The target is the RWD domain of human RWD domain-containing protein 2A: LEMEMLFSMFPNQGEVKLEDVNALTNIKRYLEGTREALPPKIEFVITLQIEEPKVKIDLQVTMPHSYPYVALQLFGRSSELDRHQQLLLNKGLTSYIGTFDPGELCVCAAIQWLQDNSASY

The starting design is a 79-residue minibinder: HESRAELFVRRVREAESVEEIVALSNLFNVVSLIEYQEARARAAAEGGEDRVDRRYRRRFRRFQRAVDRAFRRVERAAS

Computed backbone of the complex, before any changes:
């Protein structure tokens, strides 16, 4: 599934970090708690190095606990892009992700889109 | 002491709905990716990258098998 693809990408594609310093503790608490407890949503950042143009992009991901049946929220940020460039990036990314059906896994595809379509932002 | 990976497998085996299985899978995937990234970075400095890759690939396969069994179990109960 998607994890085998991500697993093969991440030694070479970038760095993943959880946004919340308490996220692992919250996940452990959920695992040790009752089944009636709500699972924590997952918020993380993937740092990507785009090669042409050479730019570093932080892809902020909010993954609902029912992904892929509930859509991701994605937001690209970069200190190396001006405000207009960031708007174009996020408009293009949002349009691309909107082409996916409910139930389709899209994290790897979004990363690939960012790398393949750098001229558009 | 039950490791985090063993706890995920146990919770998936106990799951009673597709929603629960999916939520556990999402959490496992992200946590394991971060742990792998950290282990791979240490191995880059000390050697042993292949061993780290094999360990985490085995861990993912074990969890995925538990997920597949859980989906089938829950689907049978719903039919």
């Amino acid at each position: 599934l998607e994890m085998e693809m991500l697993f093969s990408m991440f030694p070479n594609q970038g760095e993943v970090k959880l946004e919340d310093v308490n996220a692992l503790t919250n996940i452990k608490r959920y695992l040790e708690g009752t089944r009636e407890a709500l699972p924590p949503k997952i918020e993380f950042v993937i740092t990507l190095q785009i090669e042409e143009p050479k730019v570093k992009i932080d892809l902020q991901v909010t993954m609902p606990h029912s992904y892929p049946y509930v859509a991701l929220q994605l937001f690209g940020r970069s200190s190396e892009l001006d405000r207009h460039q960031q708007l174009l990036l996020n408009k293009g990314l949002t349009s691309y992700i909107g082409t996916f059906d409910p139930g389709e896994l899209c994290v790897c595809a979004a990363i690939q889109w960012l790398q393949d379509n750098s001229a558009s932002y | 002491h039950e490791s985090r990976a063993e706890l995920f497998v146990r919770r998936v085996r106990e799951a009673e709905s597709v929603e629960e299985i999916v939520a556990l899978s999402n959490l496992f995937n992200v946590v394991s990716l971060i742990e792998y990234q950290e282990a791979r970075a240490r191995a880059a400095a000390e050697g042993g990258e292949d061993r780290v890759d094999r360990r985490y690939r085995r861990r993912f396969r074990r969890f995925q098998r538990a997920v597949d069994r859980a989906f089938r179990r829950v689907e049978r109960a719903a039919s």

The binder's second helix lies across a largely hydrophobic site that includes target residues F10, V16, I27, I42 and M63. Its first helix meets the target around L31, and its third reaches target M3 and F7. All structures and binding effects here are computed predictions, not experimental findings.

Each round mutates the parent, the best binder so far, and only mutations that improve on it are carried forward.

## Round 1: E14Y

E14, in the first helix, only grazes target R35. The E14Y variant is predicted to bind less avidly than the parent. The tyrosine finds no lasting partner, and binder E20 loses its salt bridge to target R35, which may explain the drop.

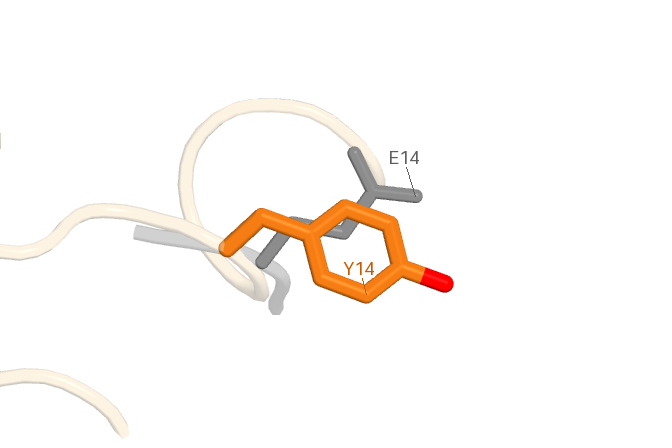
E14Y, with the old side chain gray and the new one orange; target residues, blue in other close-ups, are too distant to be drawn. These views use one predicted model apiece and draw its polar contacts as dashes; the discussion ignores those that don't recur across predictions.

## Round 2: H1Q, F8Q, R11A

Binder H1 is free of the target, F8 and R11 touch target L31, and R11 hydrogen-bonds to the target backbone. Introducing these mutations is expected to leave binding intact. Q8 keeps its contact, while A11 gives up the hydrogen bonds and touches target R35. A new salt bridge from binder E14 to R35 may compensate.

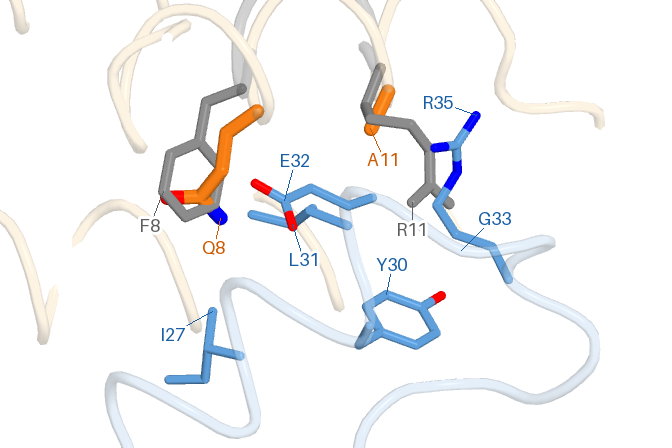
R11A and F8Q beside target Y30, L31 and R35.

## Round 3: V18P, E20L, F60R

In the second helix, V18 has no steady partner and E20 pairs with target R35; in the third, F60 touches target M3 and F7. According to the prediction, these mutations make the binder slightly better at holding the target, and all are kept. P18 stays free, L20 lies against target E36 and L38, and R60 retains F7. Trading a salt bridge for nonpolar contact may help, but no mutation is isolated.

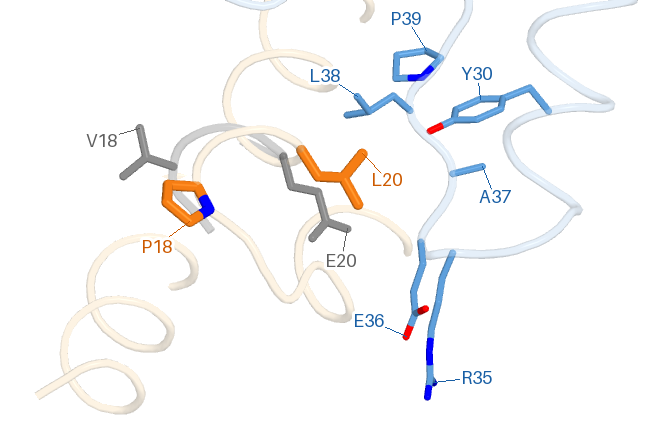
E20L and V18P with target R35, E36 and L38.

## Round 4: R10V, N29W, V31L

Binder R10 skims target L31, N29 touches target M3, and V31 meets target L24 and I27. The computed result is a loss of binding relative to the parent. V10 disengages, W29 spreads over target M3, L6 and M63, and the new leucine meets target L18 and I27. The larger side chains may unsettle the second helix, though their separate effects are unknown.

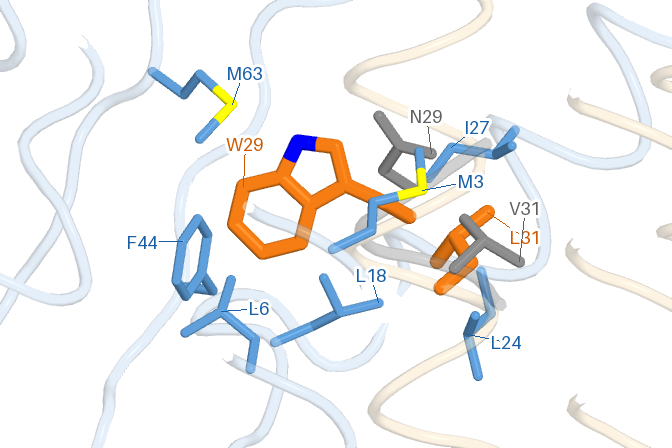
N29W and V31L among target M3, L6, L18, I27 and M63.

## Round 5: V22L

V22, early in the second helix, touches S66 in a target loop. The V22L variant is predicted to bind more avidly and becomes the parent. Leucine keeps that contact and reaches target Y69, so its extra length probably adds hydrophobic contact with the ring.

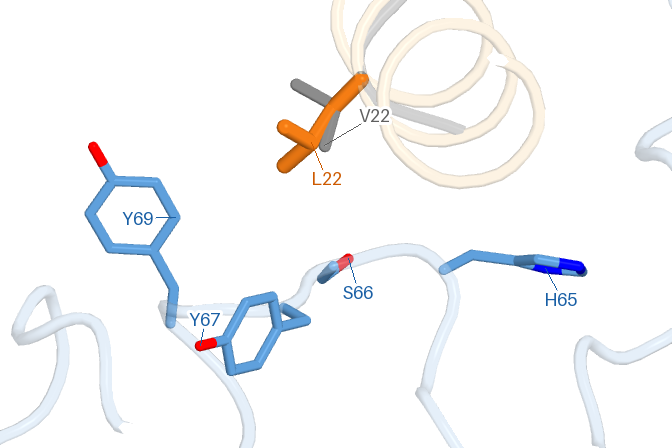
V22L beside target S66 and Y69.

## Round 6: R60M

In this parent, R60 forms a salt bridge with target E4 and rests on target F7. Introducing R60M leaves modelled binding about the same. Methionine touches target M3 and F7, apparently replacing the charge pair with nonpolar contact of similar worth.

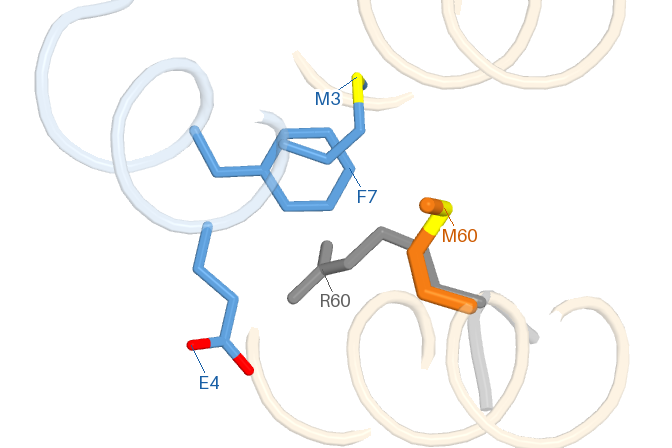
R60M with target M3, E4 and F7.

## Round 7: Y36H

Y36, in the second helix, leans on target F7. According to the prediction, Y36H makes the binder no better or worse at holding the target. Histidine still meets F7, suggesting that a smaller ring suffices.

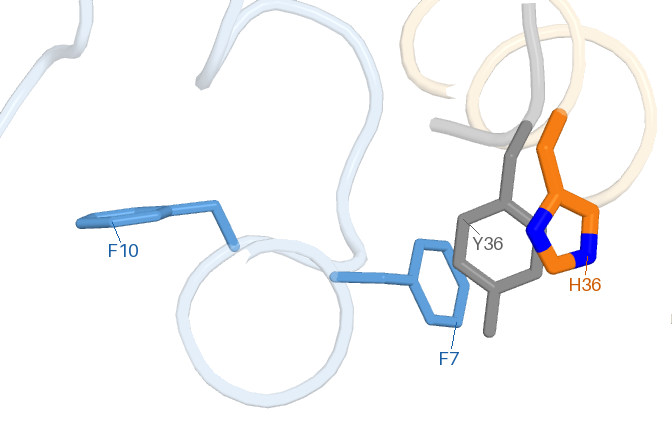
Y36H near target F7 and F10.

## Round 8: N29Y

N29 sits midway along the second helix, against target M3. For N29Y, the predicted result is weaker binding than the parent's. Tyrosine still touches only M3, while binder L33 loses target L6 and V16. With round 4, this suggests that a bulky aromatic fits poorly here.

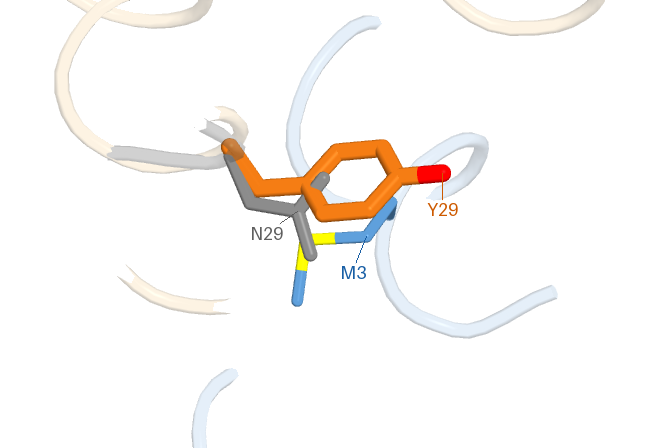
N29Y beside target M3.

## Round 9: R11K, L20E, L27T

Binder R11 hydrogen-bonds to target Y30 and R35, L20 touches target E36 and L38, and L27 nestles among target I27, P39 and I42. The variant is expected to bind less avidly than the parent. Of the arginine's hydrogen bonds, K11 keeps only that to the Y30 backbone. E20 bonds to target Y30, and T27 retains only target I27. Lost hydrophobic contact is a plausible cause, but the effects cannot be separated.

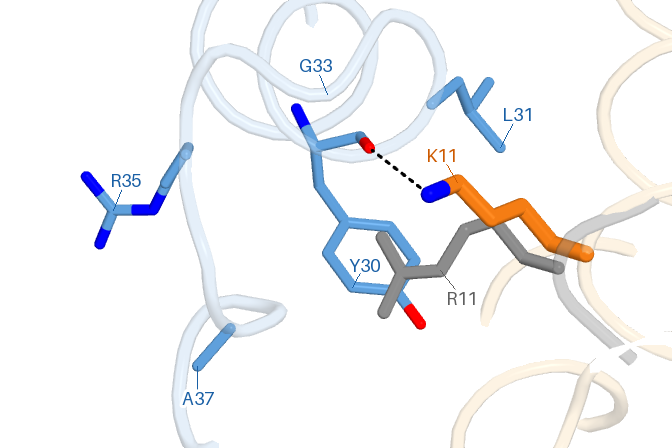
R11K with target Y30, L31 and R35.

## Round 10: E16R

E16, in the loop after the first helix, makes a backbone hydrogen bond to target E36 despite their like charges. Introducing E16R is predicted to lower binding. Arginine forms no salt bridge, or any steady contact. The loop's fit may matter more than the apparent repulsion.

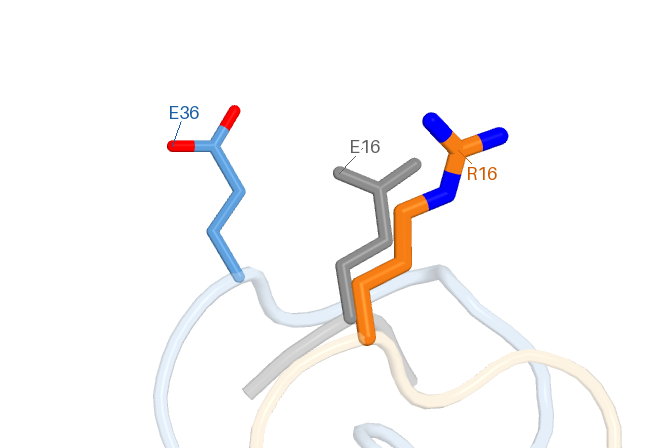
E16R near target E36.

## Round 11: Y36W

The parent's Y36 touches target F7. According to the prediction, Y36W makes the binder worse at holding the target. Tryptophan reaches target F7, F10 and P11, but binder R4 and L7 lose target K28. The larger ring may gain local contact at the expense of the overall fit.

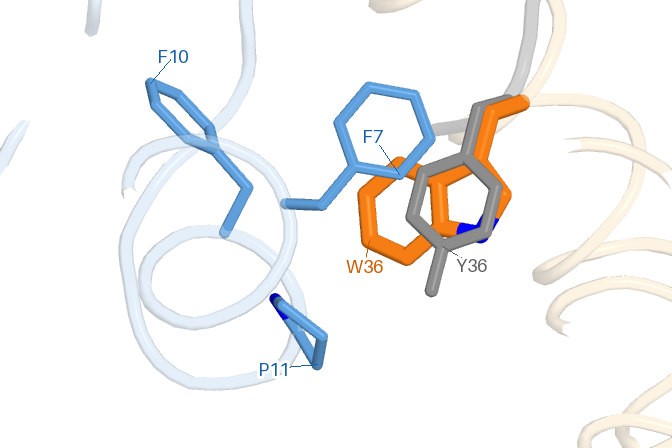
Y36W with target F7, F10 and P11.

## Round 12: R4F

R4, early in the first helix, touches target K28. The computed result for R4F is a slight gain in binding, and it becomes the parent. Phenylalanine lies along target L24, I27, K28 and L31. This mostly nonpolar helix face probably suits a ring better than a positive charge beside lysine.

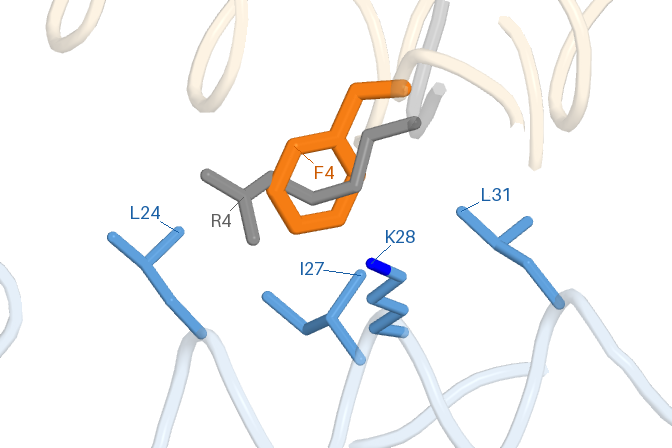
R4F against target L24, I27, K28 and L31.

## Round 13: R11K, L27T, A45S

Binder R11 hydrogen-bonds to target Y30, G33 and R35, L27 contacts target I27, P39 and I42, and A45 lies outside the interface. The variant is predicted to bind less avidly than the parent. K11 loses the hydrogen bonds, T27 exchanges target P39 for L38, and S45 stays free. The mutations shared with round 9 are the likeliest causes.

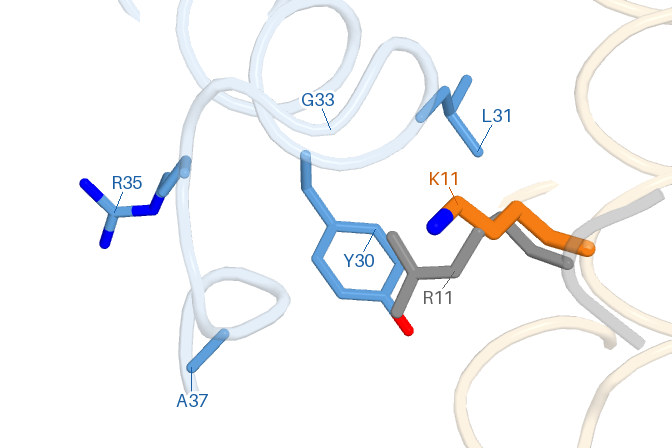
R11K near target Y30, G33 and R35.

## Round 14: A41G

A41, late in the second helix, just brushes target P11. Introducing A41G is expected to leave binding intact. Glycine makes no steady contact, so the methyl group probably contributes little.

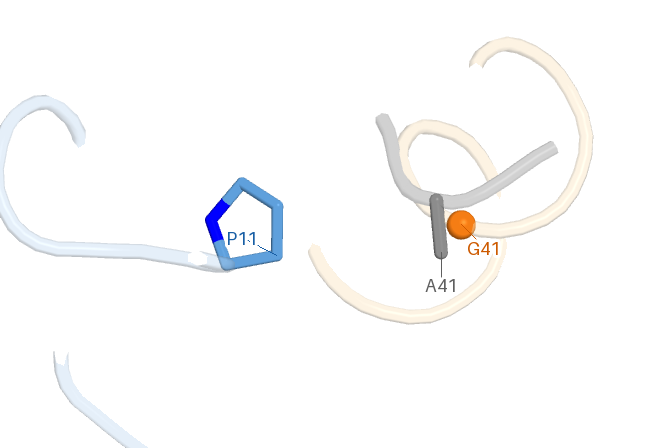
A41G near target P11.

## Round 15: R60F

R60 pairs with target E4 and touches target F7. According to the prediction, restoring phenylalanine makes the binder no better or worse at holding the target. F60 again meets target M3 and F7. This suggests that the gain in round 3 owes little to F60R.

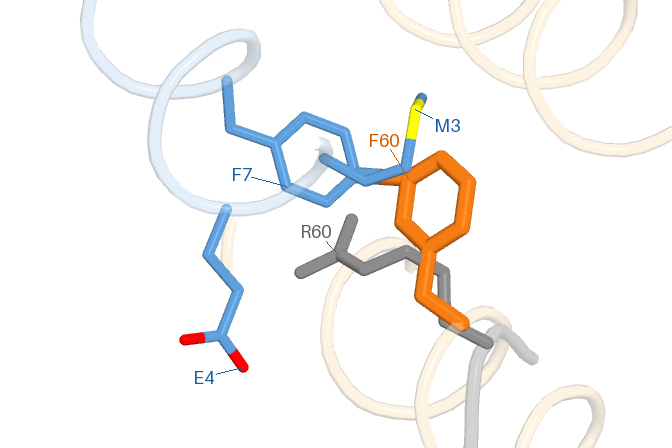
R60F with target M3, E4 and F7.

## Round 16: Q37M

Q37, in the second helix, lies against target strand residues E15 and V16 and hydrogen-bonds to the V16 backbone. The modelled result for Q37M is a loss of binding relative to the parent. Methionine touches target G14, E15 and V16 but lacks that bond, so the strand probably prefers a polar partner.

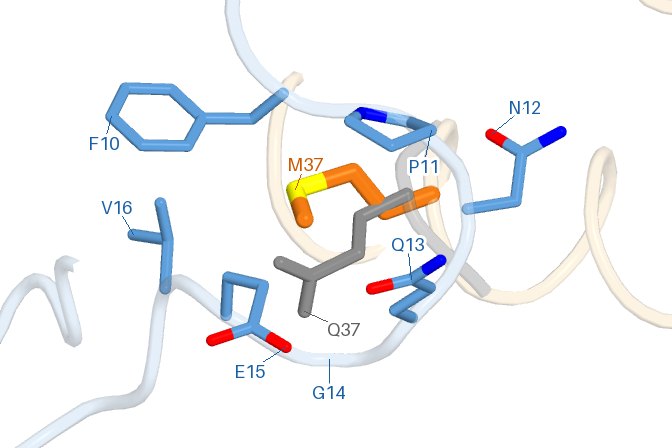
Q37M beside target G14, E15 and V16.

## Round 17: L27T, D50E, E75A

Binder L27 contacts target I27, P39 and I42, while D50 and E75, in the third helix, have no steady partners. In the prediction, this variant probably binds less avidly than the parent. T27 keeps only target I27, and the other positions remain free. Every variant with this smaller, more polar residue trends downward, which implicates L27T without isolating it.

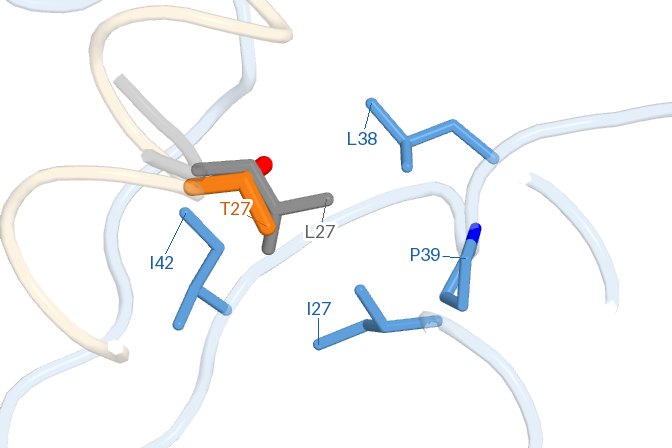
L27T among target I27, L38, P39 and I42.

## Round 18: P18E

P18, at the start of the second helix, makes no lasting target contact. Introducing P18E is predicted to leave binding about the same. Glutamate is equally unengaged, leaving E20L the likeliest, though unproven, source of the gain in round 3.

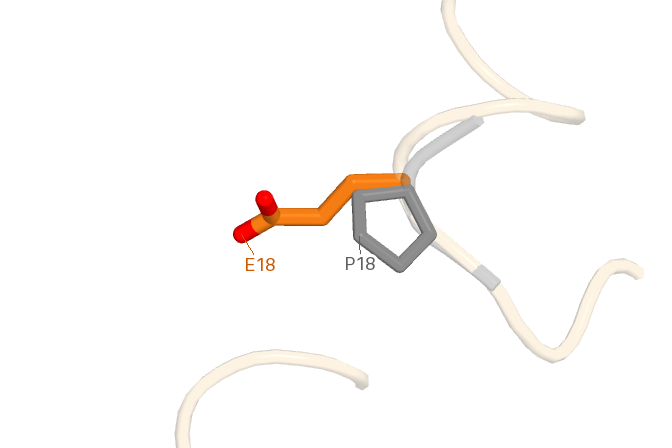
P18E, with no target residue close enough to be drawn.

## The final design

The best design is the parent made in round 12: HESFAELFVRRVREAESPELILALSNLFNVVSLIEYQEARARAAAEGGEDRVDRRYRRRRRRFQRAVDRAFRRVERAAS

It carries R4F, V18P, E20L, V22L and F60R. It is predicted to bind far better than the starting design, with moderate confidence in the modelled interface.

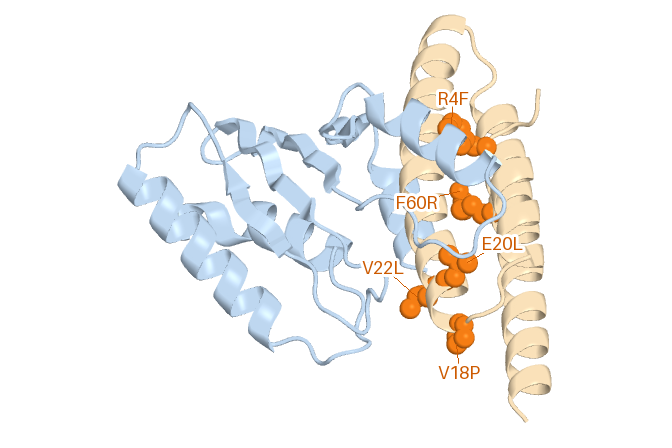
The final complex, with the target pale blue, the binder pale orange and side chains that differ from the start as orange spheres.

## What this target wants

The predictions favor a binder whose second helix covers the hydrophobic site with L27, V30, V31, L33 and I34, while N26 and Q37 hydrogen-bond to the target backbone. At the edges, they favor leucine at binder position 22 to reach target Y69, phenylalanine at 4 along the target helix and, less certainly, leucine at 20 beside target L38. Binder positions 18, 41 and 60 tolerate the alternatives tried.

They disfavor large aromatics at binder position 29, tryptophan at 36, tyrosine at 14, arginine at 16, methionine in place of the amide at 37, and probably threonine at 27. Added hydrophobic contact appears to help when it leaves the existing fit undisturbed.